The target was a DUF3581 domain-containing protein from Gammaproteobacteria.

Target sequence: MQIQEFFTPGPENADQFSFTREQASRFAKFVANDYNPIHDVDAKRFCVPGDLLFAISLAKAGLSQSMKVDFTDMVTDGIQLSLQAAEAGQHQLTGDNDKCYLKLTYSGEHSENAELISKLSESYVAYSGLTFPHILVPLMREQNVMINPARPLVIYEGAELELERLDLNDAELVGAESKLLVEGKRGTVTLGFDIVSNGTRVGHGEKRMVLSGLREFDEQAMTDVVAYYKDRQTQFVDA

Starting minibinder sequence: VPTEILMMMMEFFEENKDEFPPKFFRLYSLLEEYEEMMEDGDDDEDIEEILDEIFEEFEELFQEYMKRRQ

Computed backbone of the complex, before any changes:
Amino acid sequence: MQIQEFFTPGPENADQFSFTREQASRFAKFVANDYNPIHDVDAKRFCVPGDLLFAISLAKAGLSQSMKVDFTDMVTDGIQLSLQAAEAGQHQLTGDNDKCYLKLTYSGEHSENAELISKLSESYVAYSGLTFPHILVPLMREQNVMINPARPLVIYEGAELELERLDLNDAELVGAESKLLVEGKRGTVTLGFDIVSNGTRVGHGEKRMVLSGLREFDEQAMTDVVAYYKDRQTQFVDA
Amino acid sequence: VPTEILMMMMEFFEENKDEFPPKFFRLYSLLEEYEEMMEDGDDDEDIEEILDEIFEEFEELFQEYMKRRQ
């Protein structure tokens, strides 16, 4: 993955960067296979994908044995951002508007191996493309709940991973146990994964999400939502 | 629910967001969705539904905050 295609370095300071709507939308659709309308170039409340922010954080900060991302605000196009060391074991993504958009916490051994980081990031981002139709829908059906089909809201709150070692030449995410805890109209989701290198499990992690507006599962309503999502996949062509 | 209560929630949020980032981001995300629904003129029932979620999240956060101070 050529992460440099998906952000714009700052004109006066190469340590700063920003996103255009085109860059973030192209990443969402053609790298992450994420067709959420919030990432459309003409979205009213445009939002940069969290997976893009995580991938850039790894590319700029490197890879540690323990990594945790917590999203703290929504990034939109045009904000001049920098990833800055805050305190020991922490970086923060801050804007020229003094907001903090994510916190990156890390510990253990460190690697700046670009090939490993790129392979891990590619697999991490590609794993996201399976989330809605292949992980979330079955979890919701199993518990007889669903998101609001008229206003789907899935909140990506953060992610974390642990690696047993860093002397690796590849890394691939493989789905592991995922869980949905329903509390009234709210669903708390953990999307578990293992990290595999040359067929050997070398780590694990999870993505954390919240489902909102939960109501009783309706098979026809869910079928329509999935069909709409699949139809969007045919509407966009990478240039 | 009255505007004063929402403003009090926002003040508490701003004063404590560094201690509970995932829960504050969740509340912030719900508030953004609420604002969009108001702009789009969504049905009152849908608006009340998300407001209920917002207050449930805030109540849980506030109770957690009070627990820590004991």
């Amino acid at each position: 993955m050529q992460i440099q295609e998906f952000f714009t370095p700052g004109p006066e300071n190469a340590d700063q960067f920003s996103f255009t709507r085109e860059q973030a939308s192209r990443f969402a659709k053609f790298v992450a296979n994420d067709y959420n309308p919030i990432h459309d170039v003409d979205a009213k409340r445009f939002c940069v994908p969290g997976d893009l922010l995580f991938a850039i954080s790894l590319a700029k900060a490197g890879l540690s044995q323990s990594m945790k991302v917590d999203f703290t605000d929504m990034v939109t196009d045009g904000i001049q951002l920098s990833l800055q060391a805050a305190e020991a074991g922490q970086h923060q993504l801050t804007g020229d508007n003094d907001k903090c958009y994510l916190k990156l916490t890390y510990s253990g051994e460190h690697s700046e191996n670009a090939e490993l980081i790129s392979k891990l990031s590619e697999s991490y981002v590609a794993y996201s493309g399976l989330t809605f139709p292949h992980i979330l829908v079955p979890l919701m059906r199993e518990q007889n709940v669903m998101i609001n089909p008229a206003r789907p809201l899935v909140i990506y709150e953060g992610a974390e991973l642990e690696l047993e070692r860093l002397d690796l030449n590849d890394a691939e995410l493989v789905g592991a146990e995922s869980k949905l805890l329903v509390e009234g109209k709210r669903g708390t989701v953990t999307l578990g994964f293992d990290i595999v290198s040359n067929g050997t499990r070398v780590g694990h992690g999870e993505k954390r999400m919240v489902l909102s507006g939960l109501r009783e599962f309706d098979e026809q309503a869910m079928t329509d939502v999935v069909a709409y999502y699949k139809d969007r996949q045919t509407q966009f062509v990478d240039a | 629910v009255p505007t004063e209560i929402l403003m009090m929630m926002m003040e508490f949020f701003e004063e404590n967001k560094d201690e509970f980032p995932p829960k504050f981001f969740r509340l912030y995300s719900l508030l953004e969705e609420y604002e969009e629904m108001m702009e789009d003129g969504d049905d009152d029932e849908d608006i009340e539904e998300i407001l209920d979620e917002i207050f449930e999240e805030f109540e849980e956060l506030f109770q957690e905050y009070m627990k820590r101070r004991q």

All structures and outcomes were computed rather than measured, with each change judged by how a structure prediction rated the interface.

The first design made the binder changes F25L, E53K and E60D. F25 had nestled against target F71, T72, D73, M74 and I155, E53 had hydrogen-bonded to target S212 and the G213 backbone beside K185, and E60 had paired with target R186. The design scored far below the starting sequence, which remained the baseline. No reliable binding mode emerged, possibly in part because a lysine was unwelcome beside target K185.

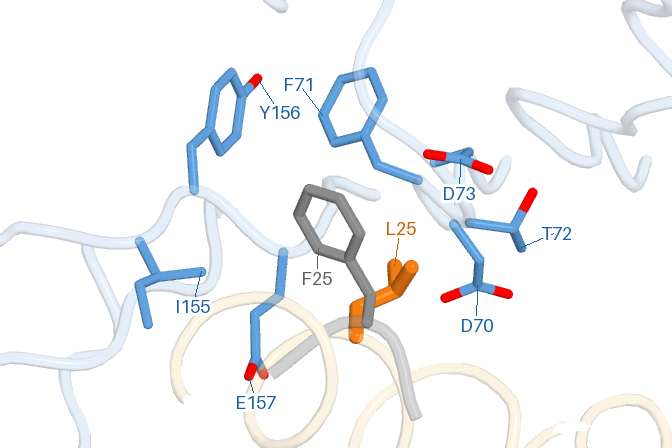
F25L overlaid on the baseline pose, with the old side chain gray, the new one orange and target residues, including F71 and I155, blue. These views use one predicted model apiece and draw its polar contacts as dashes; some don't hold up in repeat predictions, and the text doesn't count them.

The second design combined F25L with R26K and E32M. Next to the F25 ring, R26 had lain on target V210 and formed a salt bridge with E157, while E32 had paired with target R45. Predicted affinity decreased. L25 kept most of the ring's partners and M32 still reached target R45, but the salt bridges from positions 26 and 32 were gone, which may have contributed.

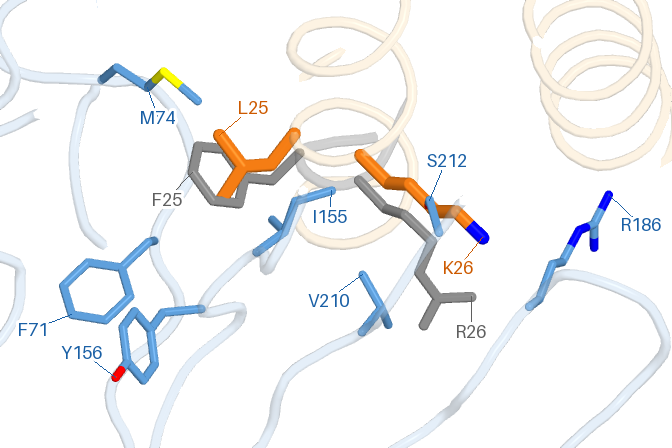
F25L and R26K near target F71, M74, I155 and V210.

Y28F, E49K and E57D came next. Y28 had rested on target D73, E49 had paired with target K185 and R215, and E57 with target R186. This design was expected to be a much weaker binder and could not be placed with confidence. Reversing a charge beside basic target residues was a plausible cause.

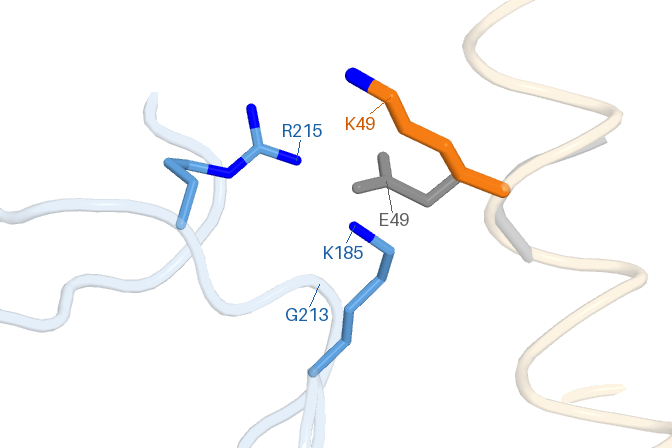
E49K overlaid on the baseline pose, near target K185, G213 and R215.

F25N, E33D and E60M altered the ring lying against target F71 and I155, and the glutamates paired with target R151 and R186, respectively. The design ranked far lower. Its placement was uncertain, so the cost of losing the ring could not be separated from that of shortening or removing the acids.

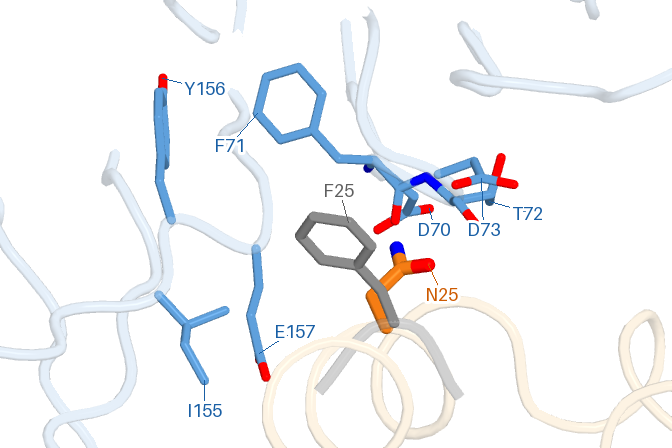
F25N overlaid on the baseline pose, near target F71, T72 and I155.

R26L, E32Q and E53K replaced the binder's partners for target E157, R45 and S212, respectively. Predicted affinity fell sharply, and no dependable complex was modelled. Lost charge pairs and a lysine near target K185 could both have played a part.

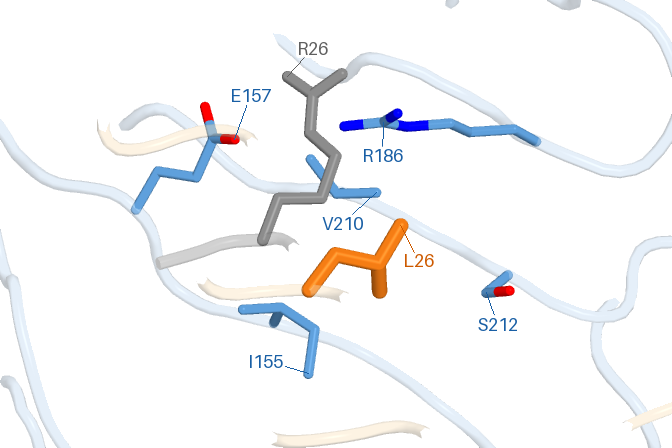
R26L with target I155, E157, R186 and V210.

Another design carried R26E, L30F and M37N. R26 had paired with target E157, L30 had touched target I155, and M37 had lain along target R151. It scored far below the baseline, with no convincing pose. An acid facing target E157 may have been repelled, though the other changes were not tested apart from it.

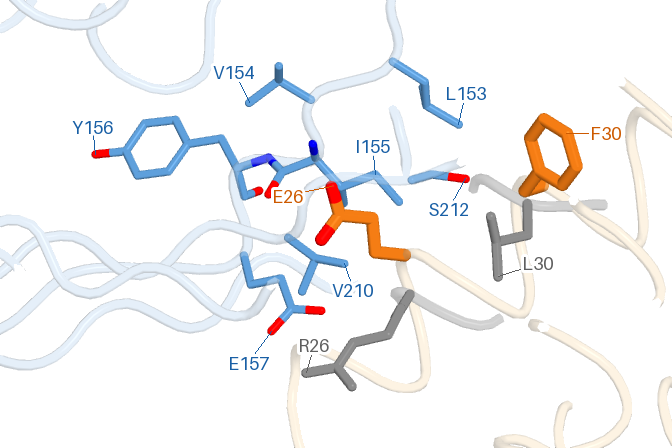
R26E and L30F overlaid on the baseline pose, near target L153, I155 and E157.

L30M, D40E and E53F changed the leucine on target I155, the aspartate bridging target K44 and R151, and the glutamate bonded to target S212 and G213. The result was a weaker predicted binder. M30 reached target L153 as well as I155, but E40 paired only with target R151. F53 covered the same patch as the glutamate without its hydrogen bonds, suggesting that bulk was a poor substitute for them.

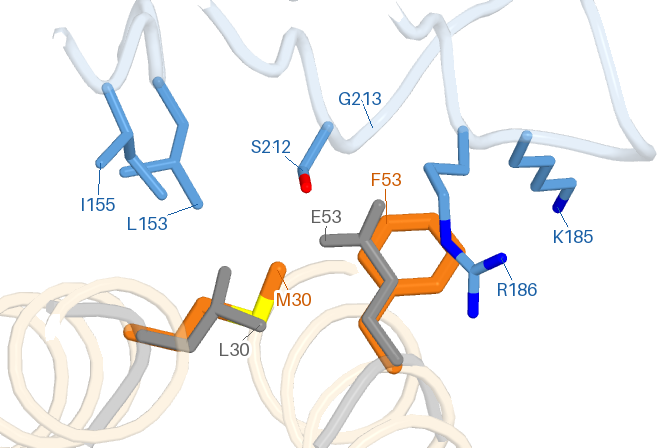
E53F and L30M among target L153, I155, K185 and S212.

S29I, E36D and E60K followed. S29 had sat against target I155, E36 had touched target R45 and paired with R151, and E60 had paired with target R186. Predicted affinity decreased greatly, and the binder found no clear position. A lysine facing target R186 was a likely liability.

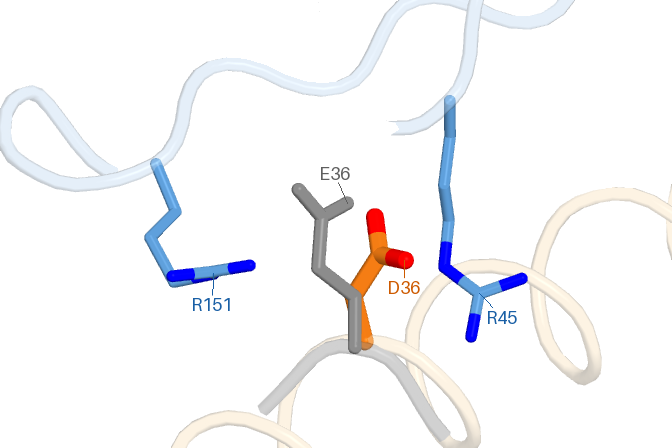
E36D overlaid on the baseline pose, near target R45 and R151.

E32N, E33H and E35M removed acids from the binder's second helix. E32 had paired with target R45 and E33 with target R151, while E35 had only grazed target R45. The design ranked far higher and became the baseline. N32 lay against target R45 and M74, M35 packed along target R45, and H33 contacted target L153 and R151, hydrogen-bonding to the latter's backbone. Close packing and a backbone bond may have suited this surface better than exposed salt bridges, although no single change could be credited.

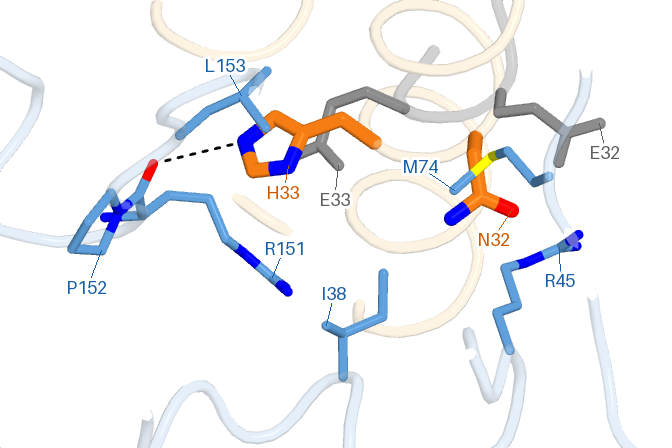
E33H and E32N with target R45, M74, R151 and L153.

On this new baseline, L30R, E36D and D42N altered contacts with target I155, R45 and R151, respectively. Predicted affinity dropped steeply. In a shifted pose, D36 paired with target R45, but N42 barely reached target R151 and H33 lost its backbone bond. R30 hydrogen-bonded to target S212 while approaching R186, where like charges may have unsettled the interface.

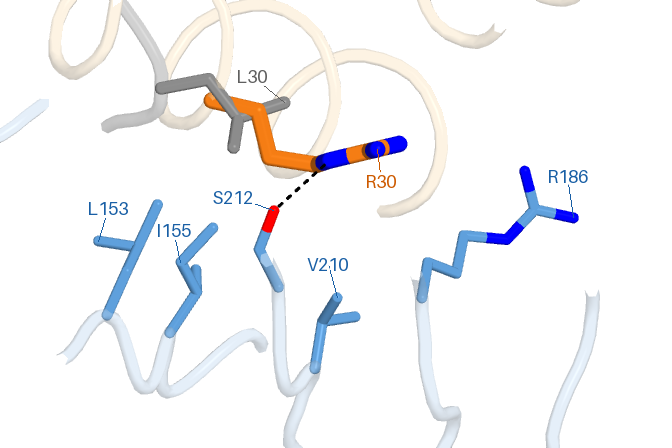
L30R near target I155, R186 and S212.

N32Q, H33F and E36Y were tried together. N32 and E36 had both leaned on target R45, and H33 had bonded to the target R151 backbone. The design scored below the baseline. Y36 stayed on target R45, but Q32 only brushed target M74, and F33 kept just target L153. Phenylalanine cannot make histidine's side-chain hydrogen bond, which may explain part of the decrease.

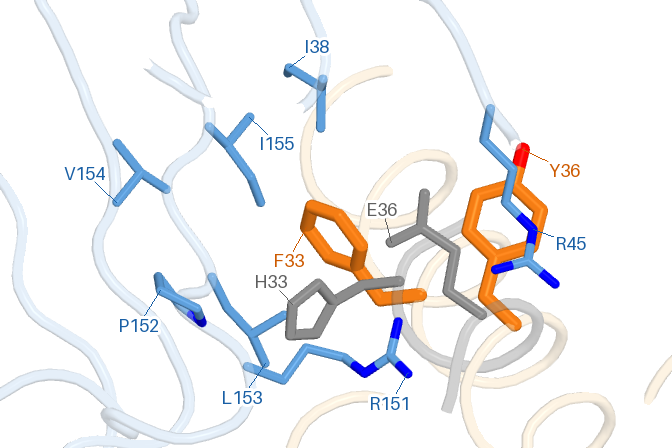
H33F and E36Y with target R45, R151 and L153.

F25L, E36K and D42P replaced the ring on the target patch around F71, the acid against target R45 and the loop residue paired with target R151. A much weaker binder was predicted. It adopted a different pose, in which L25 skimmed target T72 and neither K36 nor P42 held a steady contact. Taking acids away from the target's arginines could have helped displace it.

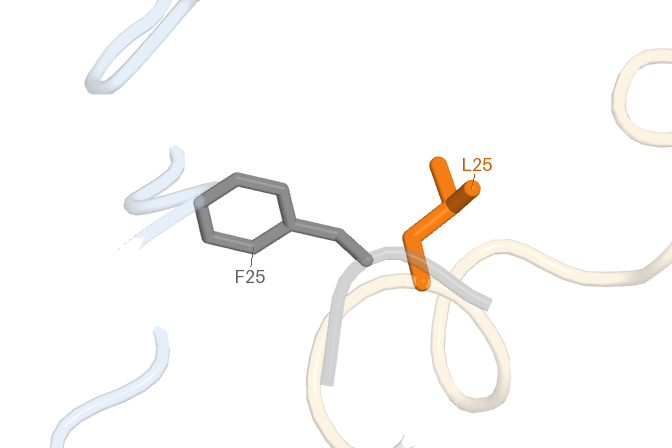
F25L, with the baseline binder overlaid on the new pose.

The next changes were P22F, H33F and E57Q. P22 had scarcely reached target D70, H33 had bonded to the target R151 backbone, and E57 had paired with target R186. Predicted affinity decreased. F22 packed against target D70 and F33 against target L153 and I155, while Q57 hydrogen-bonded to target R186. The added packing apparently did not repay the lost backbone bond and salt bridge.

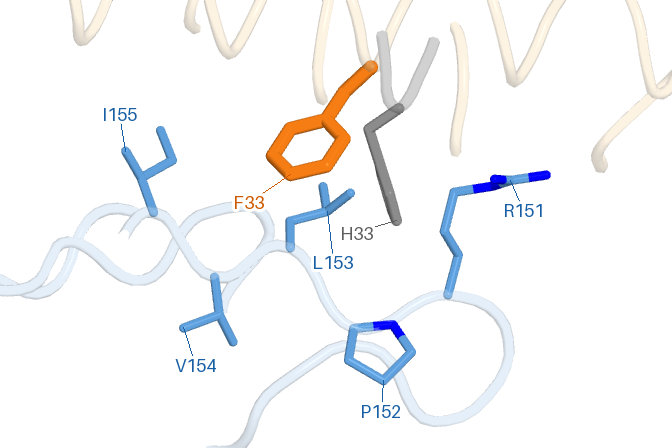
H33F beside target R151, L153 and I155.

N32A, E39N and I50L changed an asparagine on target R45 and M74, a glutamate paired with target R45, and an isoleucine at the edge of target S212. This design ranked lower. A32 kept only target R45, N39 made no salt bridge, and L50 remained peripheral, so the losses at positions 32 and 39 seemed the likelier causes.

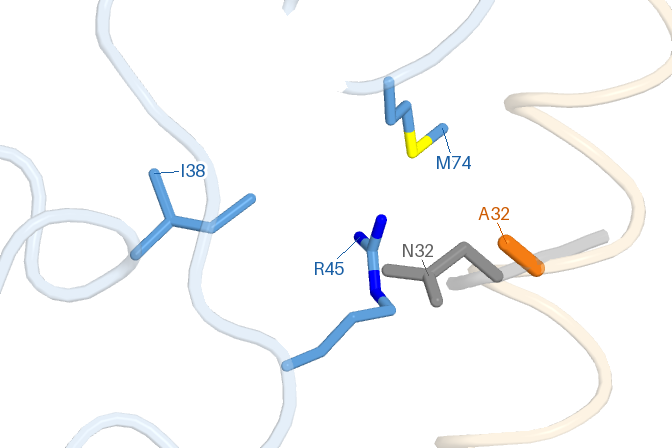
N32A with target I38, R45 and M74.

R26N, E39R and E60M replaced the salt-bridge partners of target E157, R45 and R186, respectively. The design scored far below the baseline. N26 hydrogen-bonded to target E157, but M60 had no lasting contact and R39 put a positive charge near target R45. Repulsion probably compounded the missing charge pairs.

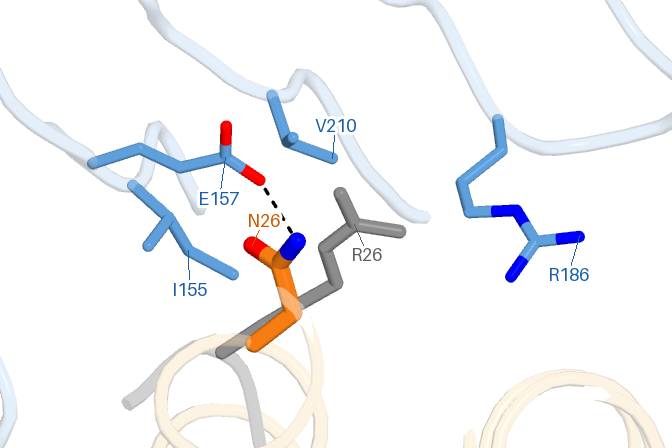
R26N near target I155, E157, R186 and V210.

R26N was then combined with D46T and E53N. R26 had paired with target E157, D46 had hydrogen-bonded to target N148, and E53 to target S212 and G213. A large decrease in predicted affinity followed. N26 again bonded to target E157, but T46 and N53 made only glancing contacts, and H33 lost its hold on target R151. Shorter side chains may have loosened the attachment of the binder's third helix.

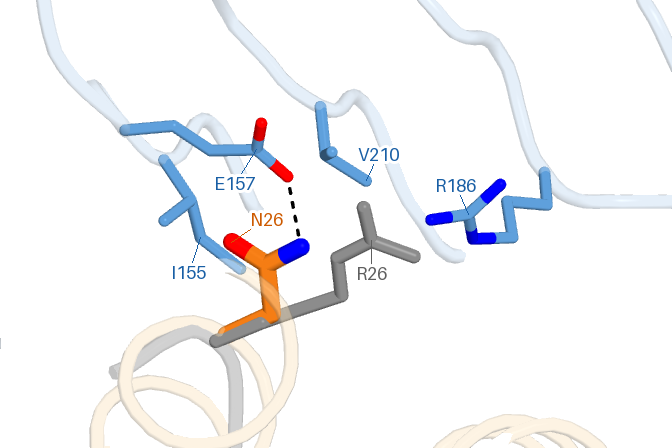
R26N with target E157 and nearby I155, R186 and V210.

P22V, L30M and E36D altered a proline barely in reach of target D70, the leucine on target I155 and the glutamate resting on target R45. Predicted affinity increased, and this design became the baseline. V22 packed against target D70 and E157, D36 formed a salt bridge with target R45, and M30 touched the target only lightly. Binder K17 also paired with target D73. Since L30M and E36D had both appeared in lower-ranking designs, V22 was a tempting explanation, but none of these changes was isolated.

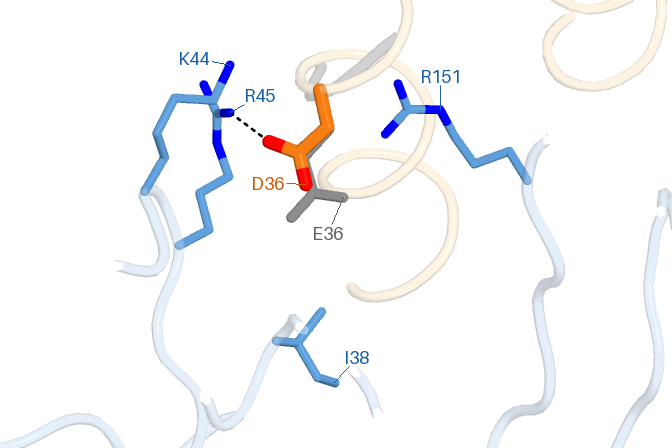
E36D among target K44, R45 and R151.

F25N, S29I and I50L were made on that baseline. F25 had covered target F71 through M74 and I155, S29 had touched target I155, and I50 had grazed target L153 and S212. Predicted affinity was essentially unchanged, and the baseline was kept. N25 hydrogen-bonded to the target F71 backbone, I29 packed against target M74 and I155, and L50 stayed marginal. The new bond and the larger side chain at 29 may together have made up for the ring.

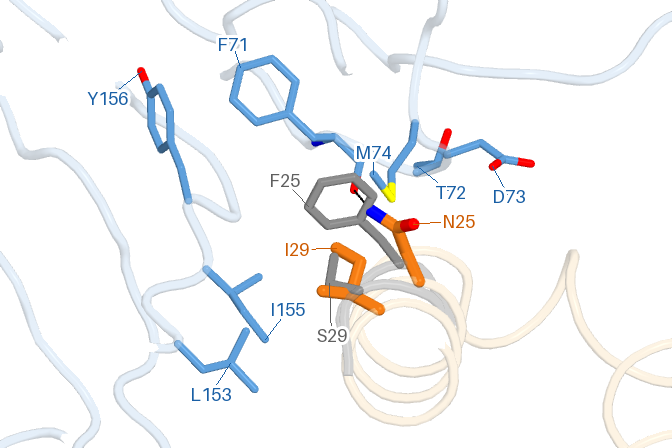
F25N and S29I with target F71, T72, M74 and I155.

The best design overall carried P22V, L30M, E32N, E33H, E35M and E36D. It had a confidently modelled interface and was expected to be a much stronger binder than the start.

Final sequence: VPTEILMMMMEFFEENKDEFPVKFFRLYSMLNHYMDMMEDGDDDEDIEEILDEIFEEFEELFQEYMKRRQ

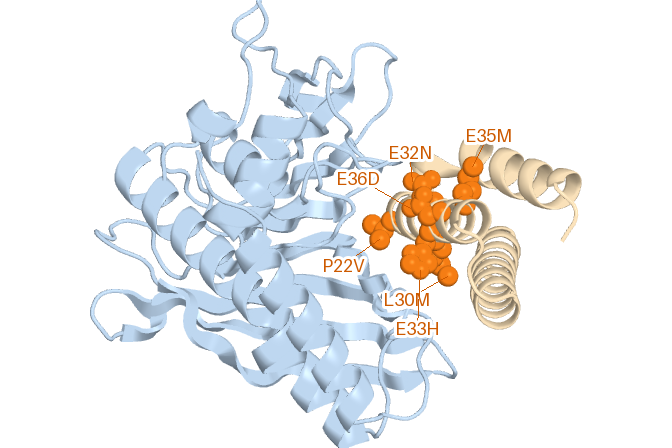
The final complex, with the target pale blue, the binder pale orange and side chains that differ from the start shown as orange spheres.

The predictions favored a binder whose second helix packed closely against the target: valine at 22 by target D70, phenylalanine at 25 on the target patch of F71, M74 and I155, and arginine at 26 against target E157. Asparagine at 25 was tolerated in a design with isoleucine at 29. Further along, they favored N32, M35 and D36 around target R45, and histidine at 33 bonded to the target R151 backbone. Acids at binder positions 39, 40 and 42 suited target K44, R45 and R151, and those at 46, 49, 57 and 60 suited target K185, R186 and R215, with E53 hydrogen-bonding to target S212 and G213.

Because changes always came in groups, the preferences at single positions remained inferences. The predictions disfavored designs that turned lysine or arginine toward the target's basic patches, gave up binder R26, put leucine at 25, or traded the hydrogen bonds of binder H33 or E53 for a phenylalanine.